Mutating an antibody Fv against a Rhizobium MaoC/PaaZ domain protein

The target is a MaoC/PaaZ C-terminal domain-containing protein from an unclassified Rhizobium: MKDLWFEDLSIGFGVRSEPILLTRDAIIRFAGEFDPQPFHLSEEGAANSFFATLVASGAHSYALTMRLGVNAGVFTGNAIAGLGVDEMRFLKPLLPESKLSATFTVKSLRESRSKPHLGIVHWLAETYDDNGVRVFSAIIKNLVLRDPQRQIVSE

The starting Fv, numbered sequentially along each chain: VH: EVQLLESGGGLVQPGGSLRLSCAASGFTLSDYQMSWVRQAPGKGLEWVSAINWFDGETYYADSVKGRFTISRDNSKNTLYLQMNSLRAEDTAVYYCVKDMGDKQYFYYGAFDSWGRGTTVTVSS VL: QSVLTQPPSVSEAPGQRVTIACSGSSSDFKNSGVSWYQQLPGKAPTLLIYYNDKRPSGVSDRFSGSKSGTSASLAISGLQSEDEADYYCAAYDVSLKRVVFGGGTKVTVL

Here is the predicted structure of the unmutated complex.
């Protein structure tokens, strides 16, 4: 497995994840801890809701996207800290037993002026179900280490 | 071996329509972003359209938007370009192209496989 | 729309090194991955360099790419008669989700 240095990244470069399965039990467990609205906790609680069926919390969609990014090596290795998230969108509710995958595309990047061994990367994260329908998107901002062998030394 | 084979070019009058096909072999077409690139006689390369592998979203150059439609048939491993309301300036060789990538990484706009092209001539 | 700028032609003697510049006016070009294509007469283009300096499998190490700020460069060392072709740079525009090509450079081997 190769760690991505800042110098390995350019606008248009992307990483794709392997899929993961979102189980009913995972939906209920996450919601019980973090978003205990009735339509995230049981089919009975969801029956008269806007969704009419059990769906995952929107916050769970973000958490799953982060897990997909970690599993794909985007947020590990030389990726050392998060700087925030912009433009988070919950595009389609997630049903139990959905298979989810994501892509992470470099949208912008720049060197950090205050920390010359670091770069700042904005990842467009897009999460999809197994029918190719986009269910979540966000811009995830990270600090990434610069390769000391490719870094221009400032005098 | 990756191969892309375009067909469906020909001579057509302005305002007419053609449908280009690109048969892909050696890879699963829906695993990669696919594009059409054209080259008018004696001119440079011009990107025309793309279809995203992941969500099937389509993108078009301003010069063709509203007239051309990119699509794919995953069961036939085939890419299409439906060209309507053709104009003389659409005269070109049309190439089917595949973005570089593998199961882990992709490189939007880096075309690692090109077809041999099919010629479209729009003559008044 | 946006076009990358290349010199229309360059020429050099066999065995020498030739360099082709590619520049973009967009502020995002500095961070874009630039690709380079060779088009032999009457043939489809082929990829020589992707994302500034990466060489696909099977491409000769006589071809190299670099990028500094707003300028990208393709270098051909040990120039041979079969290198006589048109060369194009390209970059991805992430905002418009489009590819922009340079106008092309004809390389002539003297």
């Amino acid at each position: 497995m190769k760690d991505l240095w800042f110098e390995d990244l350019s606008i248009g470069f992307g990483v794709r994840s392997e899929p993961i399965l979102l189980t009913r039990d995972a939906i209920i467990r996450f919601a019980g801890e973090f978003d205990p609205q009735p339509f995230h906790l049981s089919e009975e609680g969801a029956a008269n809701s806007f969704f009419a069926t059990l769906v995952a919390s929107g916050a769970h969609s973000y958490a799953l996207t982060m897990r997909l990014g970690v599993n794909a090596g985007v947020f590990t290795g030389n990726a050392i800290a998060g700087l925030g998230v912009d433009e988070m969108r919950f595009l389609k509710p997630l049903l139990p037993e959905s298979k989810l995958s994501a892509t992470f595309t470099v949208k912008s990047l720049r060197e950090s002026r205050s920390k010359p061994h670091l770069g700042i990367v904005h990842w467009l994260a897009e999460t999809y179900d197994d029918n190719g329908v986009r269910v979540f998107s966000a811009i995830i901002k990270n600090l990434v280490l610069r390769d000391p062998q490719r870094q221009i030394v400032s005098e | 071996e990756v191969q892309l084979l375009e067909s469906g070019g020909g001579l057509v009058q302005p305002g007419g329509s053609l449908r280009l096909s690109c048969a892909a072999s050696g890879f699963t077409l829906s695993d990669y972003q696919m594009s059409w690139v054209r080259q008018a006689p004696g001119k440079g390369l011009e990107w025309v359209s793309a279809i995203n592998w992941f969500d099937g979203e389509t993108y078009y150059a301003d010069s063709v938007k509203g007239r051309f439609t990119i699509s794919r048939d995953n069961s036939k491993n085939t890419l299409y370009l439906q060209m309507n309301s053709l104009r003389a300036e659409d005269t070109a060789v049309y190439y089917c192209v595949k973005d570089m990538g593998d199961k882990q990484y992709f490189y939007y706009g880096a075309f690692d496989s090109w077809g041999r092209g099919t010629t479209v001539t729009v003559s008044s | 729309q946006s076009v990358l700028t290349q010199p229309p032609s360059v020429s050099e003697a066999p065995g020498q090194r030739v360099t082709i510049a590619c520049s973009g006016s967009s502020s995002d070009f500095k961070n874009s991955g630039v690709s380079w294509y060779q088009q032999l007469p009457g043939k489809a283009p082929t990829l020589l360099i992707y994302y500034n300096d990466k060489r696909p499998s099977g491409v000769s190490d006589r071809f190299s790419g670099s990028k500094s700020g707003t300028s990208a460069s393709l270098a051909i060392s040990g120039l041979q008669s079969e290198d006589e072709a048109d060369y194009y740079c390209a970059a991805y525009d992430v905002s418009l989700k489009r590819v922009v090509f340079g106008g092309g450079t004809k390389v002539t081997v003297l």

All structures and effects on binding here are computed predictions, presumably reasonable but not measured.

1. Heavy-chain Y105, in CDR-H3, rests against target L4, F13 and V15. Is binding diminished in the Y105->Q variant? Yes, it is predicted to be greatly diminished. The variant cannot be placed reliably on the target, so its contacts are unknown. Those target residues are all hydrophobic, and a flexible, polar glutamine is probably a poor substitute for the ring that covers them. The starting design remains the running best.

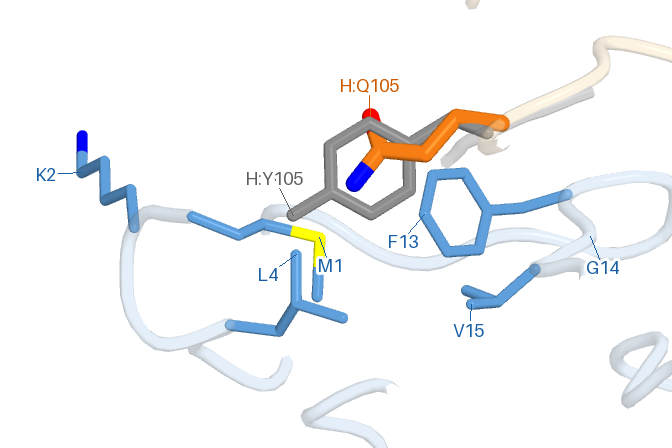
Heavy-chain Y105->Q near target L4, F13 and V15, with the old side chain gray, the new one orange and target residues blue. Each close-up shows one of several predicted models, with close polar atoms joined by dashes; the discussion ignores those that don't recur across predictions.

2. Heavy-chain Q104, in CDR-H3, forms a backbone-to-backbone hydrogen bond with target R16. Would the Q104->W variant bind more weakly than the running best, or more strongly? Probably neither; the predictions are roughly equal. Tryptophan keeps that bond and reaches target M1 and E18, while heavy-chain Y105 gains a hydrogen bond to the backbone of target K2. This position seems to contribute mainly through its backbone. The mutation is not kept.

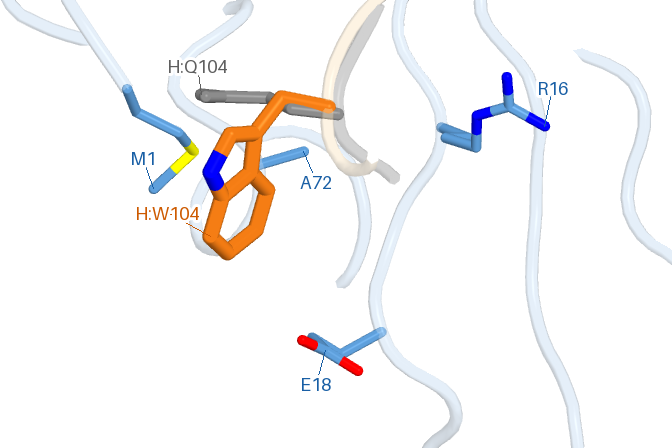
Heavy-chain Q104->W with target M1, R16 and E18.

3. Light-chain V94, in CDR-L3, lies against target I11 and K107. Suppose V94->D were introduced: what would happen to binding? It is predicted to improve. Aspartate still touches I11 and forms a salt bridge with K107, and light-chain Y92 also meets I11. The charge pairing plausibly accounts for the gain, even though light-chain K97 now sits near the similarly charged target K107. This becomes the running best.

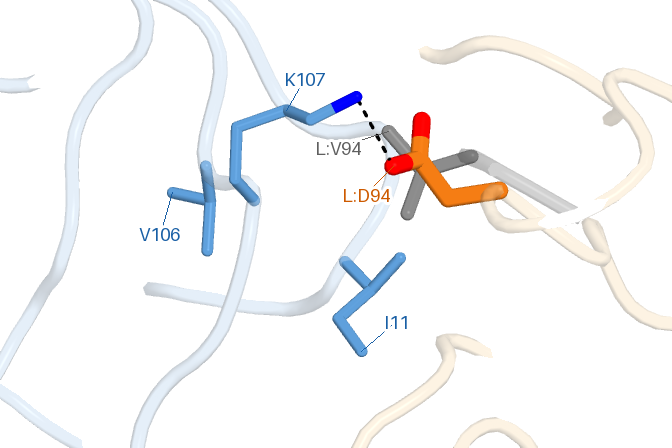
Light-chain V94->D with target I11, V106 and K107.

4. Heavy-chain F106, in CDR-H3, pairs its backbone with target G14 and covers G14, V15 and R16. Is binding diminished in the F106->H variant? Yes, predicted binding falls sharply. Histidine preserves the backbone bond but loses the packing, and light-chain Y51 loses its hold on target G12. A smaller, more polar ring apparently cannot cover this strand as phenylalanine does. F106 stays.

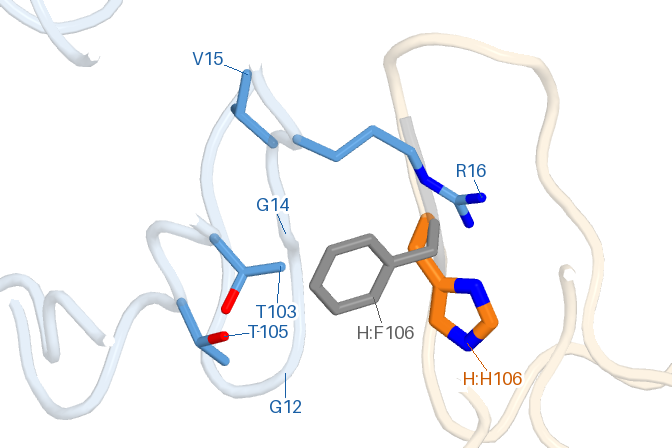
Heavy-chain F106->H with target G14, V15 and R16.

5. Light-chain G33, in CDR-L1, only grazes target S10 and I11. Would the G33->I variant bind more weakly than the running best, or more strongly? Much more weakly, by prediction. No dependable bound arrangement emerges, so contacts cannot explain the loss. A branched side chain may not fit here, or the loop may need the backbone freedom of glycine, which is retained.

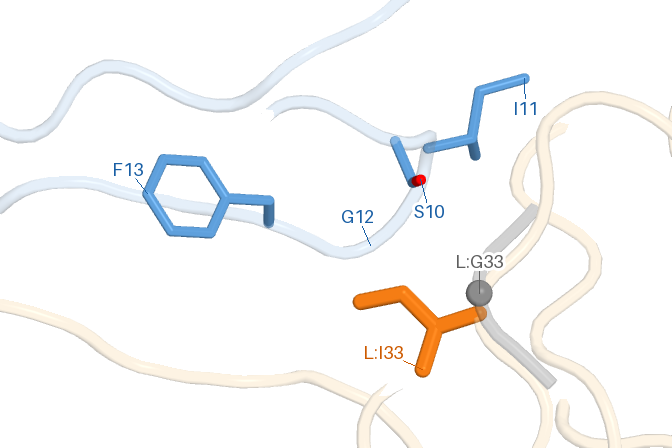
Light-chain G33->I with target S10, I11, G12 and F13.

6. Heavy-chain Y105 covers target L4, F13 and V15. Light-chain Y51, in CDR-L2, contacts target S10, G12 and F13 and hydrogen-bonds to the G12 backbone. Suppose heavy-chain Y105->A + light-chain Y51->W were introduced: what would happen? Binding is expected to weaken. Alanine reaches only F13, while tryptophan keeps the packing of Y51 but lacks its hydrogen bond. Either the reduced hydrophobic cover or the missing hydroxyl could be responsible. Both tyrosines stay.

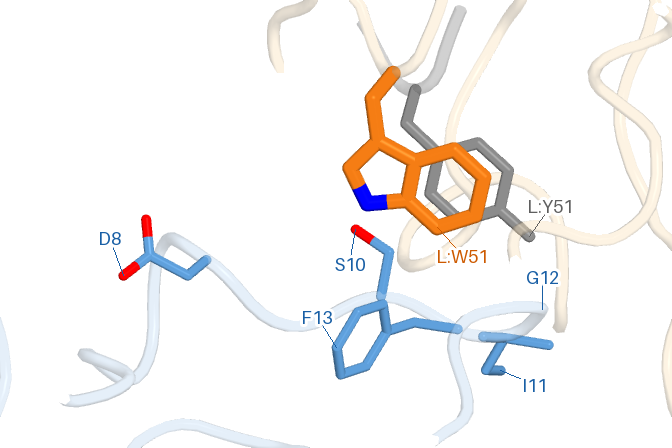
Light-chain Y51->W with target S10, G12 and F13.

7. Light-chain N31, in CDR-L1, sits against target I11 and L109 and hydrogen-bonds to the backbone of each. Is binding diminished in the N31->R variant? No; it is predicted to be enhanced. Arginine preserves these contacts and adds a salt bridge to target E111. Its length probably lets it lie along the hydrophobic residues while delivering a positive charge to the glutamate. R31 joins D94 in the running best.

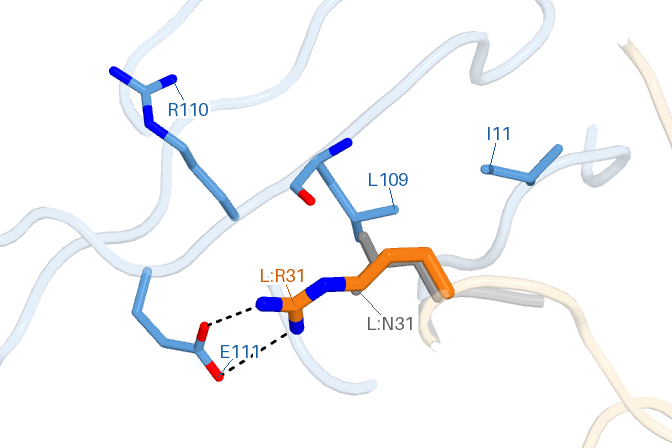
Light-chain N31->R with target I11, L109 and E111.

8. Light-chain D94 touches target I11 and K107, forming a salt bridge with the latter. Would the D94->F variant bind more weakly or more strongly? Probably neither; modelled binding is about equal. Phenylalanine gives up the bridge but spreads over target I11, T105, V106, K107 and L124, and light-chain K97 no longer lies close to K107. Broader packing and less repulsion may offset the lost charge pair. D94 is retained.

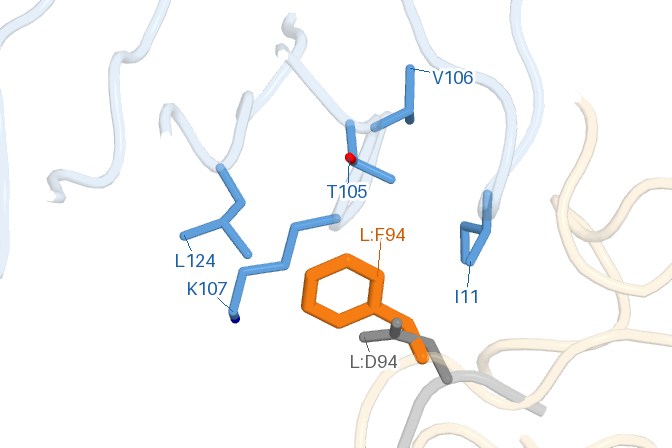
Light-chain D94->F with target I11, T105, K107 and L124.

9. In the running best, heavy-chain F54 in CDR-H2 only brushes target E126 and G132, and light-chain S32 in CDR-L1 skims target S10 and I11. Suppose F54->I + S32->T were introduced: what would happen to binding? It is expected to improve. Isoleucine settles against target T103 and Y128, while threonine remains marginal. Nearby packing shifts too, with heavy-chain F106 replacing heavy-chain Y108 against target T105. The fit of isoleucine is a plausible explanation, but neither mutation is tested alone. Both enter the running best.

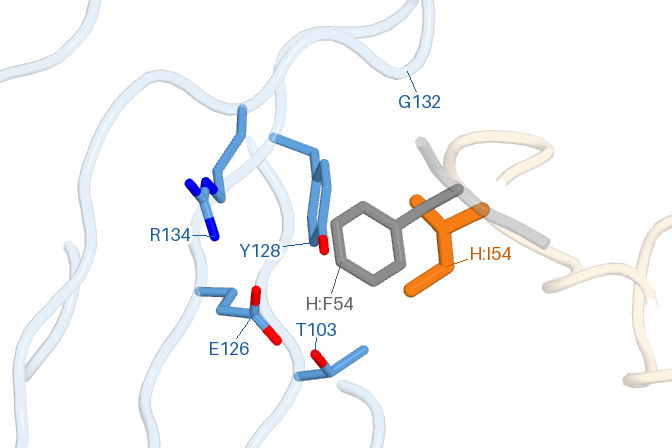
Heavy-chain F54->I with target T103, E126, Y128 and G132.

10. Heavy-chain D55, in CDR-H2, makes only faint contact with target G132. Is binding diminished in the D55->V variant? No, it is computed to be about the same. Valine meets target R134, and light-chain D28 picks up target I11. Position 55 seems to lie at the rim, where a little extra packing earns little. The running best is unchanged.

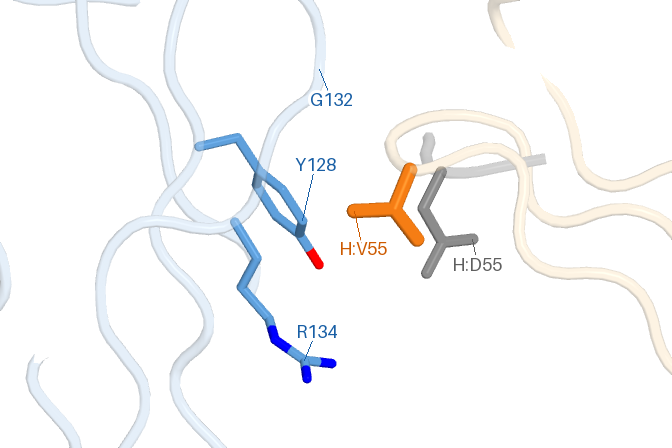
Heavy-chain D55->V with target Y128, G132 and R134.

11. Heavy-chain D31, in CDR-H1, hydrogen-bonds through its backbone to target R16, and heavy-chain D55 grazes target G132. Would the D31->L + D55->P variant bind more weakly or more strongly? Far more weakly, the prediction suggests. Both contacts persist, but heavy-chain I54 comes away from target T103, and heavy-chain F106 from target T105. Proline may distort CDR-H2, or removing a negative charge near R16 may be costly; the trial cannot separate these. Neither mutation is kept.

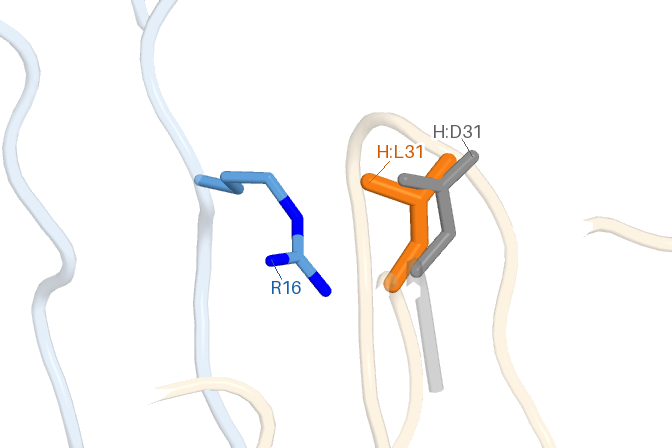
Heavy-chain D31->L with target R16.

12. Heavy-chain Y32, in CDR-H1, scarcely reaches target R16. Suppose Y32->W were introduced: what would happen to binding? Little change is predicted. The larger ring does lie against R16, but other binder residues already surround that arginine, so further cover may add little. Y32 stays.

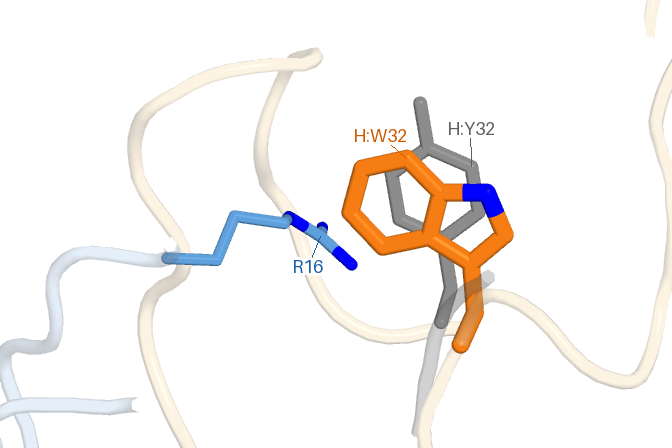
Heavy-chain Y32->W with target R16.

13. Heavy-chain K103, in CDR-H3, has just a glancing contact with target R16. Is binding diminished in the K103->Y variant? Yes, predicted binding is diminished. Tyrosine merely brushes target R16 and E18, so direct contacts do not explain the decline. An effect on loop shape or longer-range electrostatics is possible. The mutation is dropped.

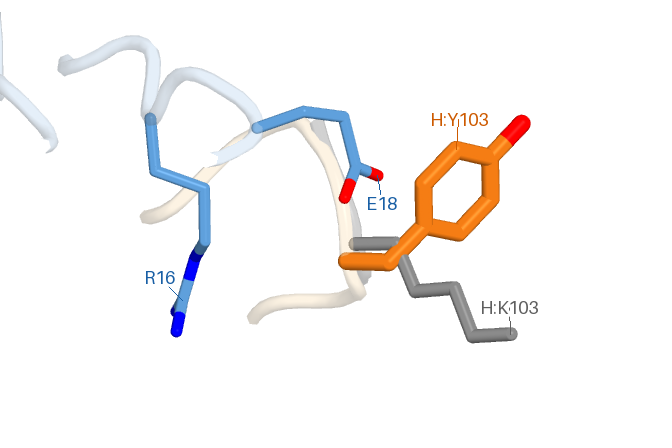
Heavy-chain K103->Y with target R16 and E18.

14. Light-chain T32 lightly touches target S10 and I11. Would the T32->L variant bind more weakly than the running best, or more strongly? Most likely neither; the two are predicted to be comparable. Leucine makes fuller contact with I11, but that residue is already engaged by light-chain R31 and D94, which may limit the benefit. T32 is retained.

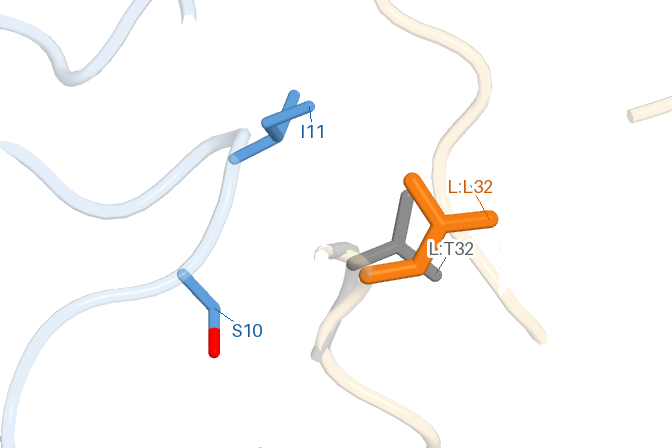
Light-chain T32->L with target S10 and I11.

15. Light-chain R31 now lies along target I11, L109 and R110, bonds to the I11 and L109 backbones, and pairs with target E111. Suppose R31->N restored the original residue: what would happen? Predicted binding would weaken greatly. Asparagine keeps the I11 and L109 contacts but loses R110 and the salt bridge. CDR-H3 contacts shift as well, with heavy-chain Y105 leaving target L4. Together with trial 7, this suggests that arginine's reach and charge matter. R31 stays.

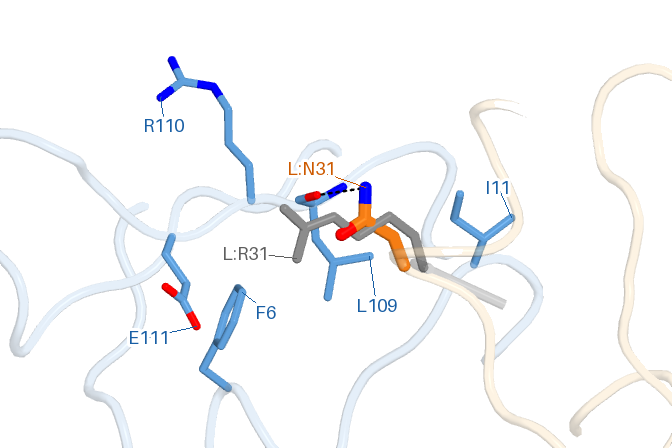
Light-chain R31->N with target I11, L109, R110 and E111.

16. Light-chain R31 spans target I11, L109, R110 and E111, while light-chain Y92, in CDR-L3, covers target G12. Is binding diminished in the R31->K + Y92->E variant? Yes, severely, according to the prediction. Lysine only grazes I11, without arginine's hydrogen bonds or salt bridge, and glutamate hardly meets G12. Heavy-chain F106 and Y108 also lose some packing. Lysine may be unable to replace arginine's broad, multiply bonding tip, or glutamate may unsettle a site suited to a ring. Neither can be blamed alone, and both are discarded.

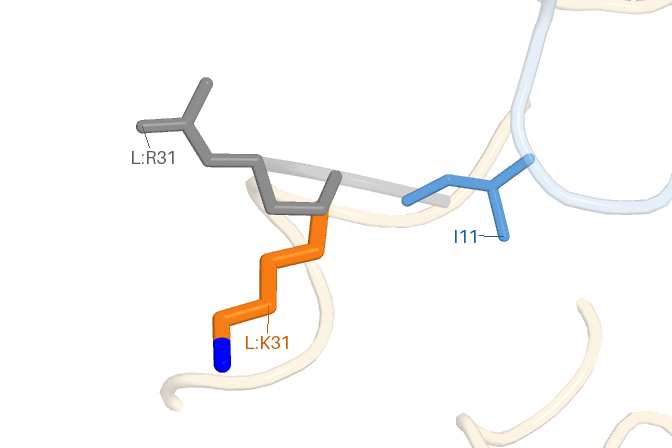
Light-chain R31->K with target I11, the old binder overlaid on the new pose.

17. Heavy-chain Y107, in CDR-H3, leans on target F13. Would the Y107->R variant bind more weakly or more strongly? More weakly, as modelled. Arginine hydrogen-bonds to the backbone of target G12 and pairs its own backbone with target G14, but the F13 packing disappears. Light-chain Y51 also loses packing against G12, and light-chain K54 approaches the like-charged target R150. The new bonds apparently do not repay these costs, and Y107 stays.

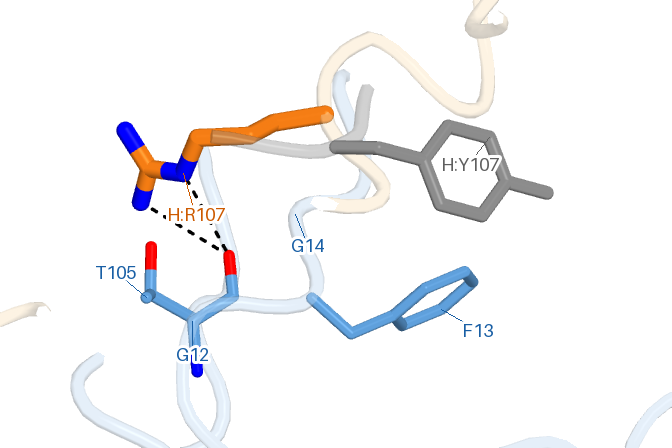
Heavy-chain Y107->R with target G12, F13 and G14.

The overall best design comes from trial 9 and carries heavy-chain F54->I with light-chain N31->R + S32->T + V94->D. It has a confidently modelled interface and is predicted to bind far better than the start.

Its sequence: VH: EVQLLESGGGLVQPGGSLRLSCAASGFTLSDYQMSWVRQAPGKGLEWVSAINWIDGETYYADSVKGRFTISRDNSKNTLYLQMNSLRAEDTAVYYCVKDMGDKQYFYYGAFDSWGRGTTVTVSS VL: QSVLTQPPSVSEAPGQRVTIACSGSSSDFKRTGVSWYQQLPGKAPTLLIYYNDKRPSGVSDRFSGSKSGTSASLAISGLQSEDEADYYCAAYDDSLKRVVFGGGTKVTVL

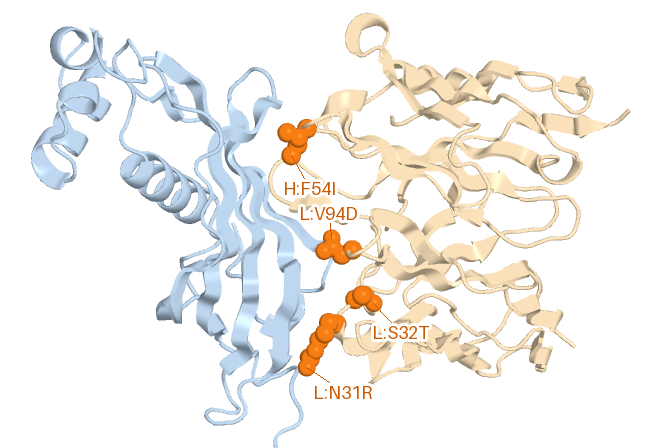
The final complex, with the target pale blue, the binder pale orange and side chains that differ from the start as orange spheres.

The predictions favor a binder whose CDR-H3 runs along the target strand from G12 to R16, held by backbone hydrogen bonds from heavy-chain positions 104, 106 and 108. Aromatic side chains complete that fit: heavy-chain Y105 over target L4, F13 and V15, heavy-chain F106 across the strand, and heavy-chain Y107 against F13. Light-chain Y51 and Y92 also look worth preserving, although each is changed only alongside another mutation.

Around this core, the predictions favor arginine at light-chain 31 to reach target E111, and either aspartate or phenylalanine at light-chain 94 beside target K107. Heavy-chain I54, against target T103 and Y128, is favored in combination with light-chain T32.

They disfavor polar replacements at heavy-chain 105 to 107, a bulky isoleucine at light-chain 33, tyrosine at heavy-chain 103, and heavy-chain D31->L + D55->P. Extra packing at heavy-chain 32, 55 or 104, or at light-chain 32, is tolerated but brings no clear predicted gain.